# Shaping a nanobody against a pentapeptide repeat protein

The target is a pentapeptide repeat-containing protein from Actinomycetes: MRAQQARRVLAGRSDCRRLEFDHLDLHSVATTGYRWFDHCSFDGADLRLSTFHDAHFIFCSFRGARLRGASLRGASFSACDLRQADLRDADLAGAQFSYVNSGRVDVGRSDLTGADLTGATLRNVVVERVIGWPEPLSR

The starting binder is a nanobody (VHH): QWQLVESGGGLVQAGGSLRLSCTASGFISRIYFAGWYRQTAGNEREWVAFIEGDDETDYADSVKGRFTISRDNAKNTVYLQMNSLKPEDTAVYYCAALPKGYAFESWGQGTPVTVSS

Here is the predicted structure of the unmutated complex.
């Protein structure tokens, strides 16, 4: 999928399933309203300064995604792969990171190993059974 | 708020069949992901079957070809049809489900299944 088409999909209101946004230039893209993403991939995507308020991500991948300064207030990440994601200065107020008992043990827990949360807003964040939550933030 | 209730467990002879039901009630629109699990005393819960939002299914090898997971969205109910039951299928069966719009799944309280030889 090309970046222009991806931006149109993200600006829409339909649920997204099994879509690939990998490595696309999606900086400053903004979703509106409630969104639901299932088995979508954003690996290596440029999502700096993007907006995904209250979006639900289930079995999604953000490996190495660039989310610096993204607004993710109230977003949920269930069984998501966020390894090496750049979340510096992201607004994650009220965000949730959790698991799903899918029977596929290696994909059932959200994984933030190597993610960078420096400067992120973490007020009221919920963390449940997450792999690799950054140690200074686990207290 | 919402809750899950399992039913359909009981005593059955080897070779027999049972259908388990798992019904969601409360403030939900529909079940999106659901699975069946089973547990024997002193052991961890073992995954049995899974159904996804697009009705794609998967099964543990030990039950493949004998068990079928299905869903009725109008009733917010997930089923496990268990055929050709064996004594080693004896366990407490649990469903877990994630409704659309929720970040966390919930579990039912379990329904016991006993398969006599």
């Amino acid at each position: 999928m090309r970046a222009q088409q991806a931006r149109r999909v993200l600006a829409g209101r339909s649920d997204c399933r099994r879509l690939e946004f990998d490595h696309l230039d999606l900086h400053s893209v903004a979703t509106t309203g409630y969104r639901w993403f299932d088995h979508c991939s954003f690996d290596g995507a440029d999502l700096r300064l993007s907006t995904f308020h209250d979006a639900h991500f289930i079995f999604c991948s953000f490996r190495g995604a660039r989310l610096r300064g993204a607004s993710l207030r109230g977003a949920s990440f269930s069984a998501c792969d966020l390894r090496q994601a750049d979340l510096r200065d992201a607004d994650l107020a009220g965000a949730q990171f959790s698991y799903v008992n899918s029977g596929r043990v290696d994909v059932g827990r959200s994984d933030l190993t190597g993610a960078d949360l420096t400067g992120a807003t973490l007020r009221n964040v919920v963390v449940e059974r997450v792999i690799g939550w950054p140690e200074p933030l686990s207290r | 708020q919402w809750q899950l209730v399992e039913s359909g467990g009981g005593l059955v002879q080897a070779g027999g069949s049972l259908r388990l039901s798992c019904t969601a009630s409360g403030f939900i629109s529909r079940i999106y992901f659901a699975g069946w699990y089973r547990q024997t005393a002193g052991n961890e819960r073992e995954w049995v079957a899974f159904i996804e939002g697009d009705d794609e299914t998967d099964y543990a090898d030990s039950v493949k070809g004998r068990f079928t997971i299905s869903r009725d969205n109008a009733k917010n109910t997930v089923y496990l049809q268990m055929n050709s039951l064996k004594p080693e299928d004896t366990a407490v069966y649990y469903c877990a489900a994630l409704p659309k719009g929720y970040a966390f799944e919930s579990w039912g309280q379990g329904t016991p299944v006993t398969v006599s030889s």

The site spans several strands and their neighboring loops. Target residues W36, I58, F59 and V100 offer nonpolar surface, while D15, R17, R18, D38 and E128 supply charges and S78, Q96 and S98 supply neutral polar groups. A target loop contributes N101, S102, G103 and R104. The nanobody meets this surface with its three variable loops, CDR1 to CDR3, and part of its framework. Numbering is sequential along each chain and follows no antibody scheme.

All structures and effects come from a computer model's assessment of the interface, not from measurement. Each mutant is made from the running best, initially the starting binder, and substitutions always refer to the nanobody.

## 1. G101Q/F104S/E105V

In CDR3, the G101 backbone hydrogen-bonds to target Y34, and F104 rests on target Q96, S98, V126 and E128. Binder E105 lies against target V100 and hydrogen-bonds to N101.

The combination is predicted to be harmful, and the model cannot place the mutant with confidence. Losing an aromatic ring and a hydrogen-bonding carboxylate together may leave CDR3 poorly anchored.

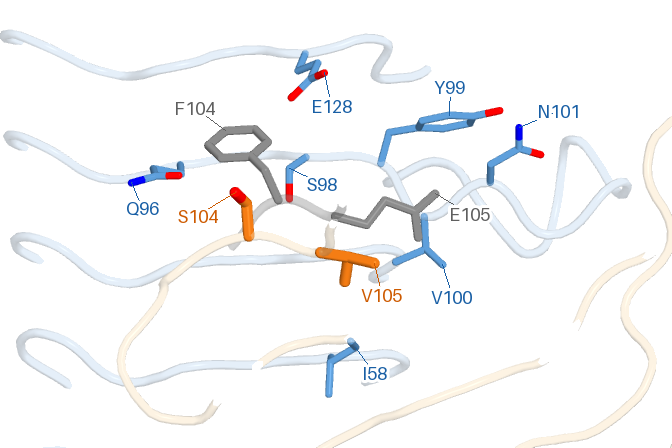
E105V and F104S, with old side chains in gray, new ones in orange and target residues, including Q96, N101 and E128, in blue. These views use one predicted model apiece and draw its polar contacts as dashes; the text counts only contacts that most of the models share.

## 2. E52T/D54G/Y102F

In CDR2, E52 forms salt bridges with target R18 and R104, and D54 pairs with target R18. Y102 in CDR3 only grazes target W36 and H56.

The predicted effect is harmful. No reliable pose emerges, but removing two negative charges beside a group of arginines is a plausible cause.

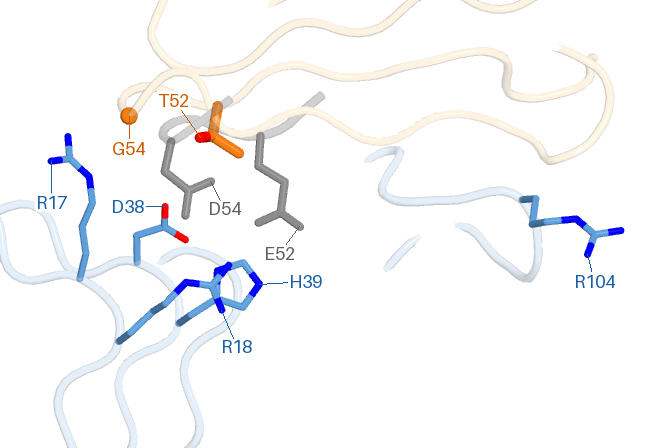
E52T and D54G near target R17, R18 and R104.

## 3. S29T/A103P/E105Q

S29 in CDR1 has no lasting contact. In CDR3, the A103 backbone hydrogen-bonds to target S78 and S98, and E105 engages target N101.

These substitutions are predicted to be harmful, leaving the binder's position uncertain. Proline lacks an amide hydrogen and restricts the backbone, so it may disrupt the bonds to the serines, although its effect is not isolated.

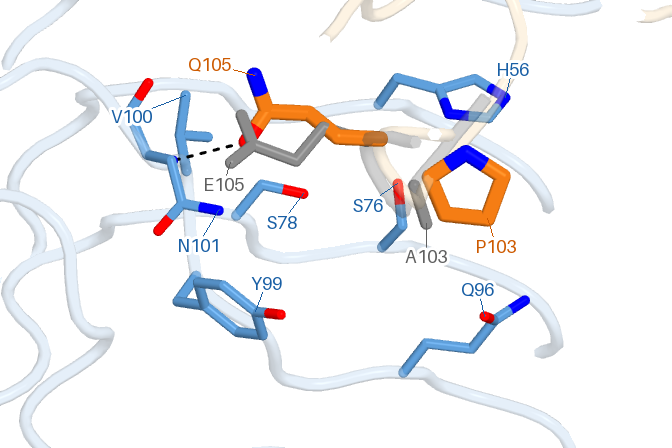
A103P and E105Q near target S78, Q96 and N101.

## 4. K100L/F104N

Binder K100 in CDR3 forms a salt bridge with target D15 and leans on W36. Binder F104 covers the patch around target Q96.

The pair is predicted to be harmful, and its contacts cannot be assigned. In this background, giving up both a salt bridge and a broad ring contact may loosen the loop.

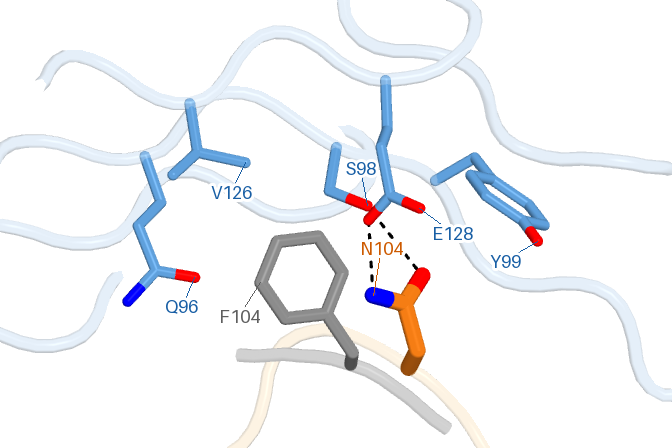
F104N beside target Q96, S98, V126 and E128.

## 5. K100T/F104W

The same lysine, paired with target D15, becomes threonine, while the phenylalanine over target Q96 and V126 becomes tryptophan.

A harmful effect is predicted, with no dependable placement. The larger ring may fit poorly, or the short threonine may fail to reach target W36.

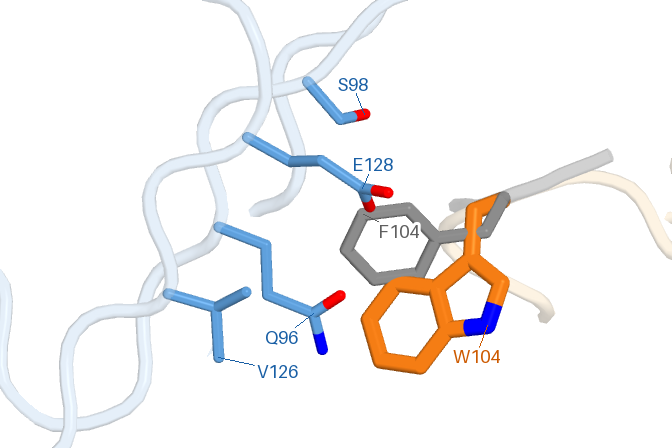
F104W beside target Q96, V126 and E128.

## 6. A103T/F104Q

Binder A103 bonds through its backbone to target S78 and S98, and both it and binder F104 touch target Q96.

This mutant is predicted to be harmful, so the starting binder remains the running best. Its pose is unresolved. A branched threonine could crowd a backbone lying close to the target, and glutamine may not replace what the ring provides.

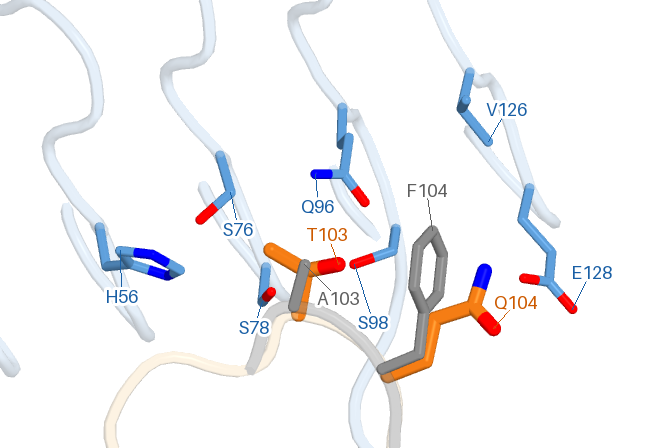
A103T and F104Q laid onto the earlier design's pose, near target S78, Q96 and S98.

## 7. Y32V/F50Q/F104N

Y32 in CDR1 touches and hydrogen-bonds to target W36 and D38. F50 in CDR2 rests on target S102, and F104 in CDR3 lies over target Q96 and E128.

Replacing these three rings is predicted to be helpful, and the mutant becomes the running best. Binder V32 keeps contact with target W36. Binder Q50 hydrogen-bonds to target S102 and the G103 backbone, and binder N104 to target Q96 and E128. Binder E52 also gains a hydrogen bond to target H39.

The amides probably suit these polar patches because they offer bonds that phenylalanine cannot. F104N also appears in mutant 4, however, so it does not guarantee a gain.

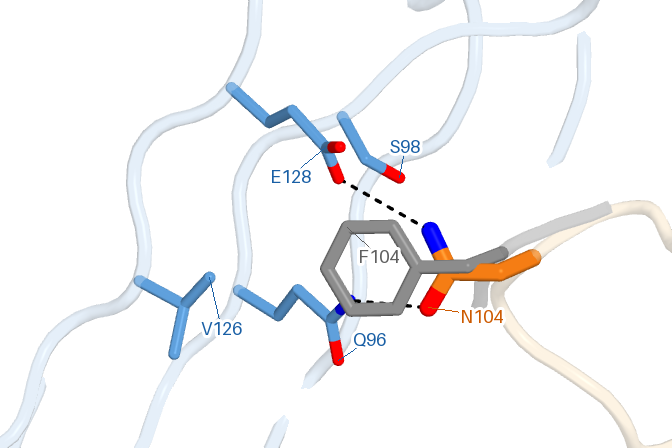
F104N with target Q96, S98 and E128.

## 8. F33L/A103G

In the new running best, F33 in CDR1 nestles against target F59, V100 and N101. The backbone of binder A103 bonds to target S78.

The change is predicted to be very harmful, and no trustworthy complex results. Leucine may fill the ring's space incompletely, while glycine may make CDR3 too flexible.

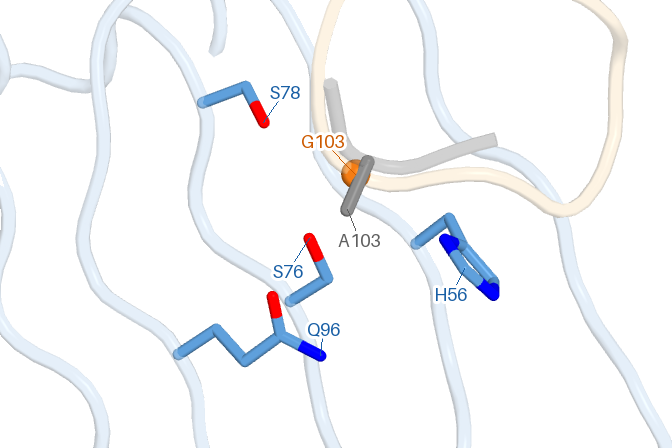
A103G near target H56, S76, S78 and Q96.

## 9. R30S/Q50F/E105Q

R30 in CDR1 pairs with target D15, though it also sits near the positive target R17. Binder Q50 and E105 hydrogen-bond to the target loop from N101 to G103.

The prediction is strongly harmful. There is no firm pose to inspect, but the substitutions remove a salt bridge partner and alter both of those links to the loop, any of which could matter.

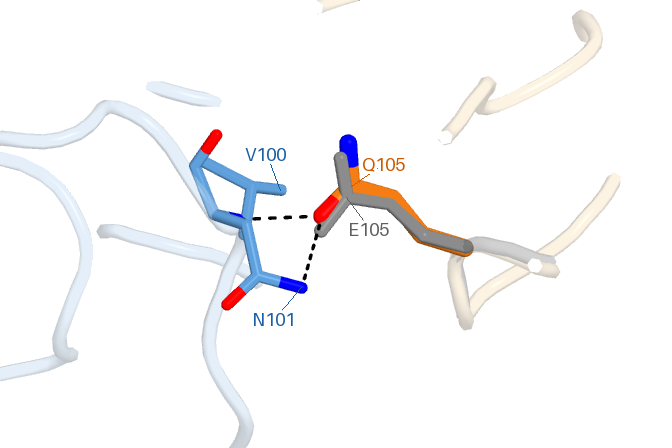
E105Q beside target V100 and N101.

## 10. D54L/L98V/G101Y

Binder D54 pairs with target R18. In CDR3, L98 touches target I58, and G101 brushes target Y34, W36 and H56.

Together the substitutions are predicted to be very harmful, and the binding arrangement becomes uncertain. Lost charge, shorter nonpolar reach and a bulky ring in place of glycine are all possible causes.

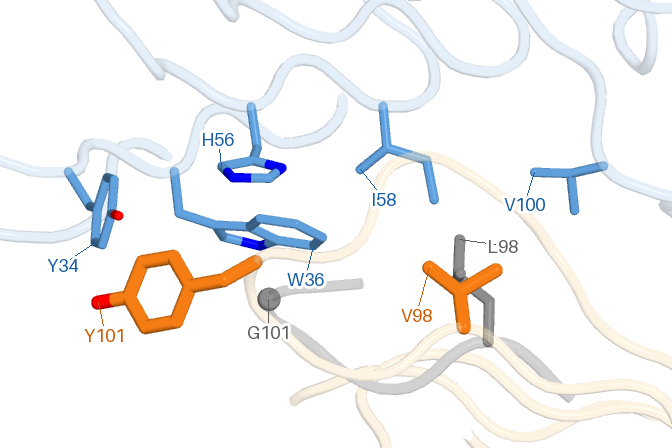
G101Y and L98V near target Y34, W36, H56 and I58.

## 11. D54P/Y59A/Y102I

In CDR2, D54 forms its salt bridge with target R18, and the Y59 backbone bonds to target R104. Binder Y102 has only glancing contacts.

This set is predicted to be highly harmful, with no reliable contacts to read. Proline removes the charge and may distort CDR2, though the two tyrosines could also support the binder's own structure.

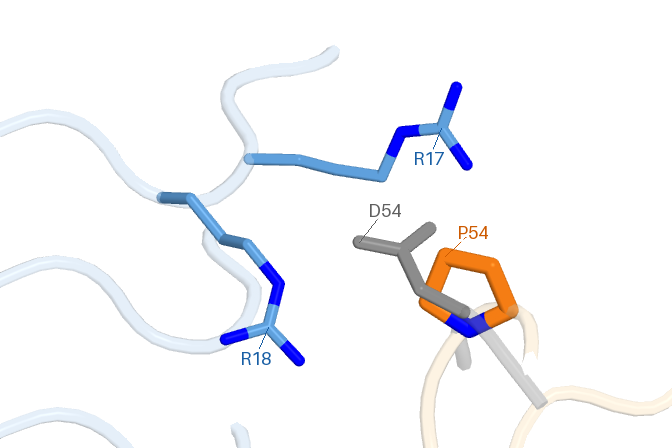
D54P laid onto the earlier design's pose, beside target R17 and R18.

## 12. D58L/Y59D/K100L

Target R104 forms a salt bridge with D58 in CDR2 and a hydrogen bond with the backbone of binder Y59. Binder K100 pairs with target D15 and lies along Y34 and W36.

The mutant is predicted to be very helpful and becomes the running best. Binder L58 rests on target R104, binder D59 has no steady contact, and binder L100 touches target D15 and W36. In CDR1, R30 gains a salt bridge with target D38, and V32 shifts from target W36 to D38 and I58. Framework K64 no longer sits near the like charge of target R104.

Two salt bridges are lost, so the local contacts alone do not explain the gain. Better seating of CDR1 and reduced repulsion may outweigh them. K100L and F104N, harmful as a pair in mutant 4, now coexist, which suggests that their surroundings matter.

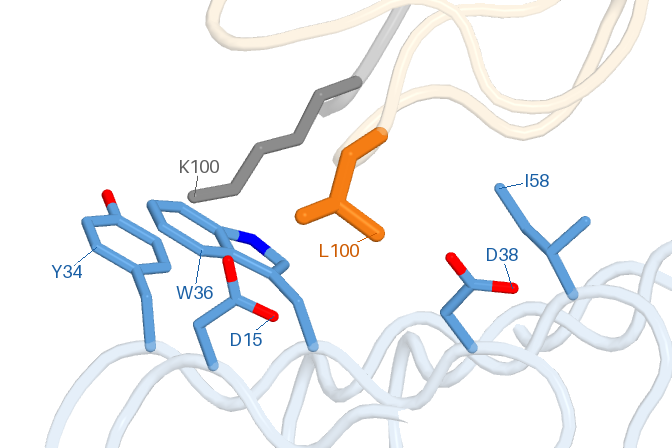
K100L near target D15, Y34 and W36.

## 13. F33N/D54T/Y102N

Binder F33 contacts target F59 and V100 through S102, while binder D54 now bridges target R17 and R18. Binder Y102 skims target H56, I58 and S78.

A very harmful effect is predicted, and the model settles on no clear pose. Losing both aromatic packing and an arginine partner is a likely explanation.

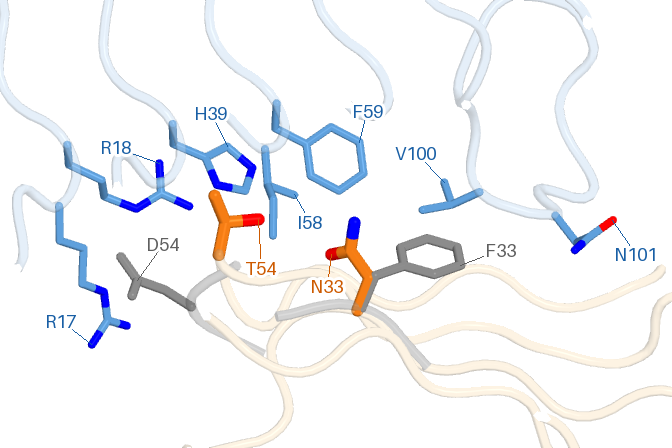
F33N and D54T laid onto the earlier design's pose, near target R17, R18, F59 and V100.

## 14. D54E/L58D

Both positions face target arginines: binder D54 pairs with R17 and R18, and binder L58 lies against R104.

The pair is predicted to be helpful and is carried forward in the running best. Binder E54 packs and forms a salt bridge with target R17, and the restored D58 regains its bridge to target R104. Framework W47 adds contact with that arginine, and binder E52 settles against target H39 and F59.

Matching acids to arginines probably helps, although the two substitutions cannot be separated. The result also hints that leucine at position 58 is not the source of the gain in mutant 12.

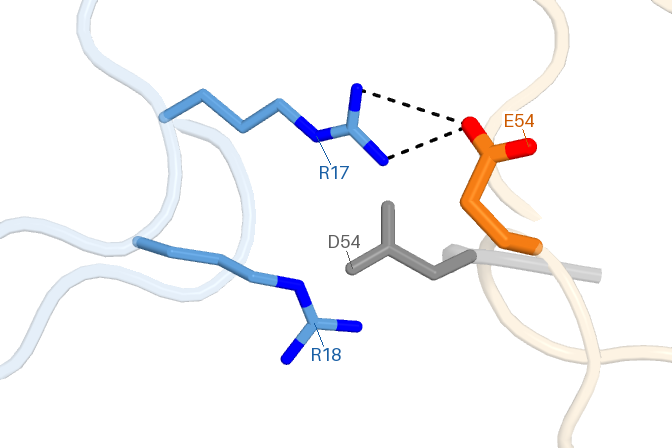
D54E beside target R17 and R18.

## 15. L98T/L100V

In CDR3, L98 touches target I58 and V100, and L100 rests on target W36.

Shortening both is predicted to be very harmful. The pose is uncertain, but threonine and valine, which branch close to the backbone, may not reach the nonpolar surface that the leucines cover.

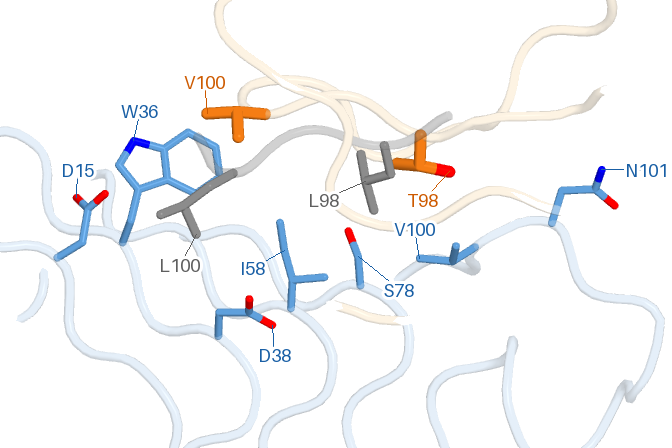
L100V and L98T near target W36, I58 and V100.

## 16. V32I/F33M/G101D

Binder V32 sits against target D38 and I58, and binder F33 against target F59, V100 and S102. The backbone of binder G101 hydrogen-bonds to target H56.

The model predicts a strongly harmful change and gives no confident placement. Reshaping two adjacent side chains may spoil the fit of CDR1, and aspartate may not adopt the backbone shape that glycine allows.

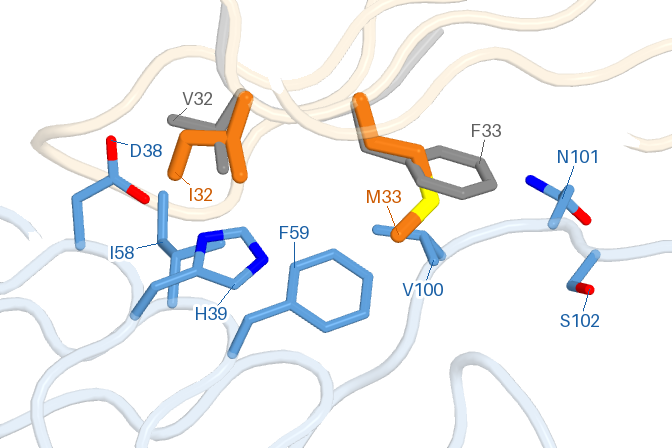
F33M and V32I laid onto the earlier design's pose, near target D38, I58, F59 and V100.

## 17. V32Y/Q50F/E105D

Binder V32, against target D38 and I58, and binder Q50, bonded to target S102 and G103, revert to their original rings. Binder E105, bonded to target N101, is shortened by one carbon.

The result is predicted to be very harmful, with the new contacts unresolved. Phenylalanine cannot make glutamine's hydrogen bonds and aspartate may fall short, so the hold on the target loop probably suffers.

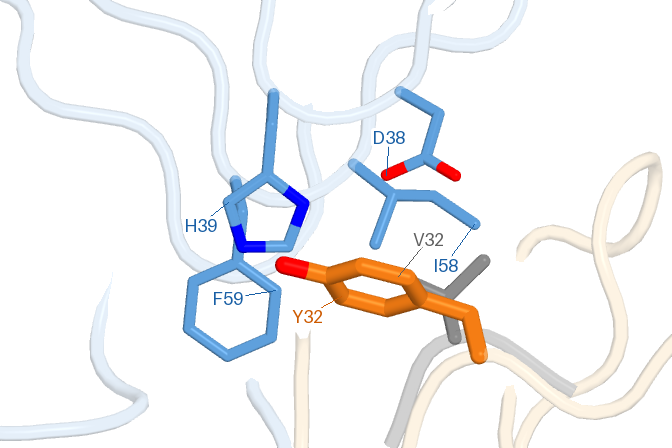
V32Y laid onto the earlier design's pose, near target D38, H39 and I58.

## 18. V32I/F33I/Q50F

Binder V32 and F33 cover the patch around target I58 and F59, and binder Q50 bonds to target S102 and G103.

This combination is predicted to be highly harmful and yields no dependable pose. Altered CDR1 packing and lost hydrogen bonds could both contribute. Every mutant containing Q50F fares badly, but none tests it alone.

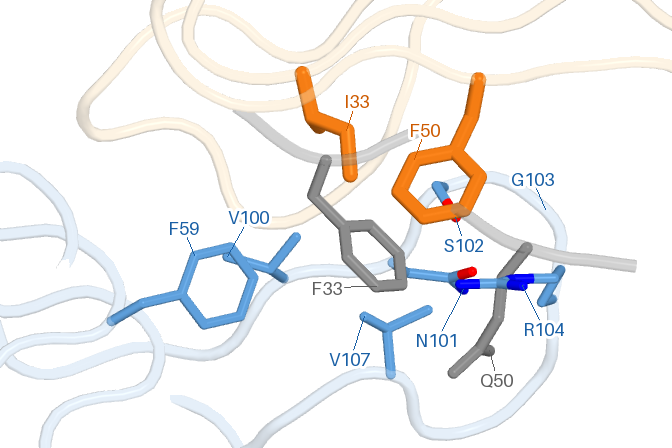
F33I and Q50F near target F59, V100, S102 and G103.

## What the target wants from a binder

The overall best is mutant 14: QWQLVESGGGLVQAGGSLRLSCTASGFISRIVFAGWYRQTAGNEREWVAQIEGEDETDDADSVKGRFTISRDNAKNTVYLQMNSLKPEDTAVYYCAALPLGYANESWGQGTPVTVSS

It carries Y32V/F50Q/D54E/Y59D/K100L/F104N. Its interface is modelled with confidence and is predicted to be far better than the starting one.

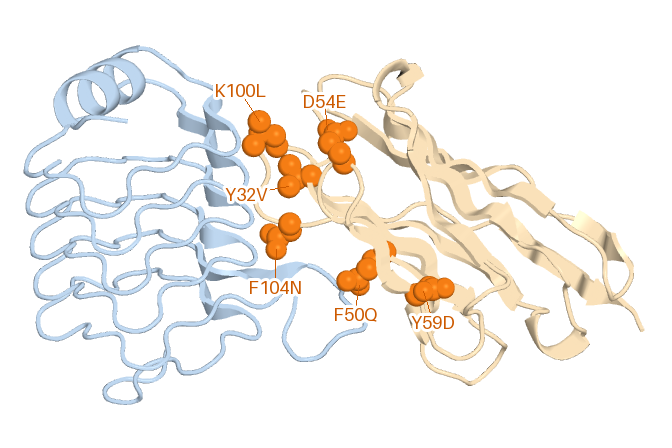
The whole final complex, with the target in pale blue, the binder in pale orange and side chains that differ from the start as orange spheres.

The predictions favor well-fitted nonpolar side chains over target W36, I58, F59 and V100: valine at binder position 32, phenylalanine at 33 and leucines at 98 and 100. They also favor complementary charges, with binder R30 facing target D15 and D38, and binder E54 and D58 facing target R17 and R104.

On the polar patches, the favored side chains form hydrogen bonds. Binder Q50 and E105 hold the target loop from N101 to G103, supported by framework Y37, W47 and W107. Binder E52 meets target H39, and binder N104 meets target Q96 and E128. Binder G101 and A103 bond through their backbones and appear best left unchanged.

Because every mutant combines substitutions, these preferences remain inferences. The predictions argue against replacing binder F33, removing the acid at 54, shortening the CDR3 leucines, altering E105 or returning a ring to position 50.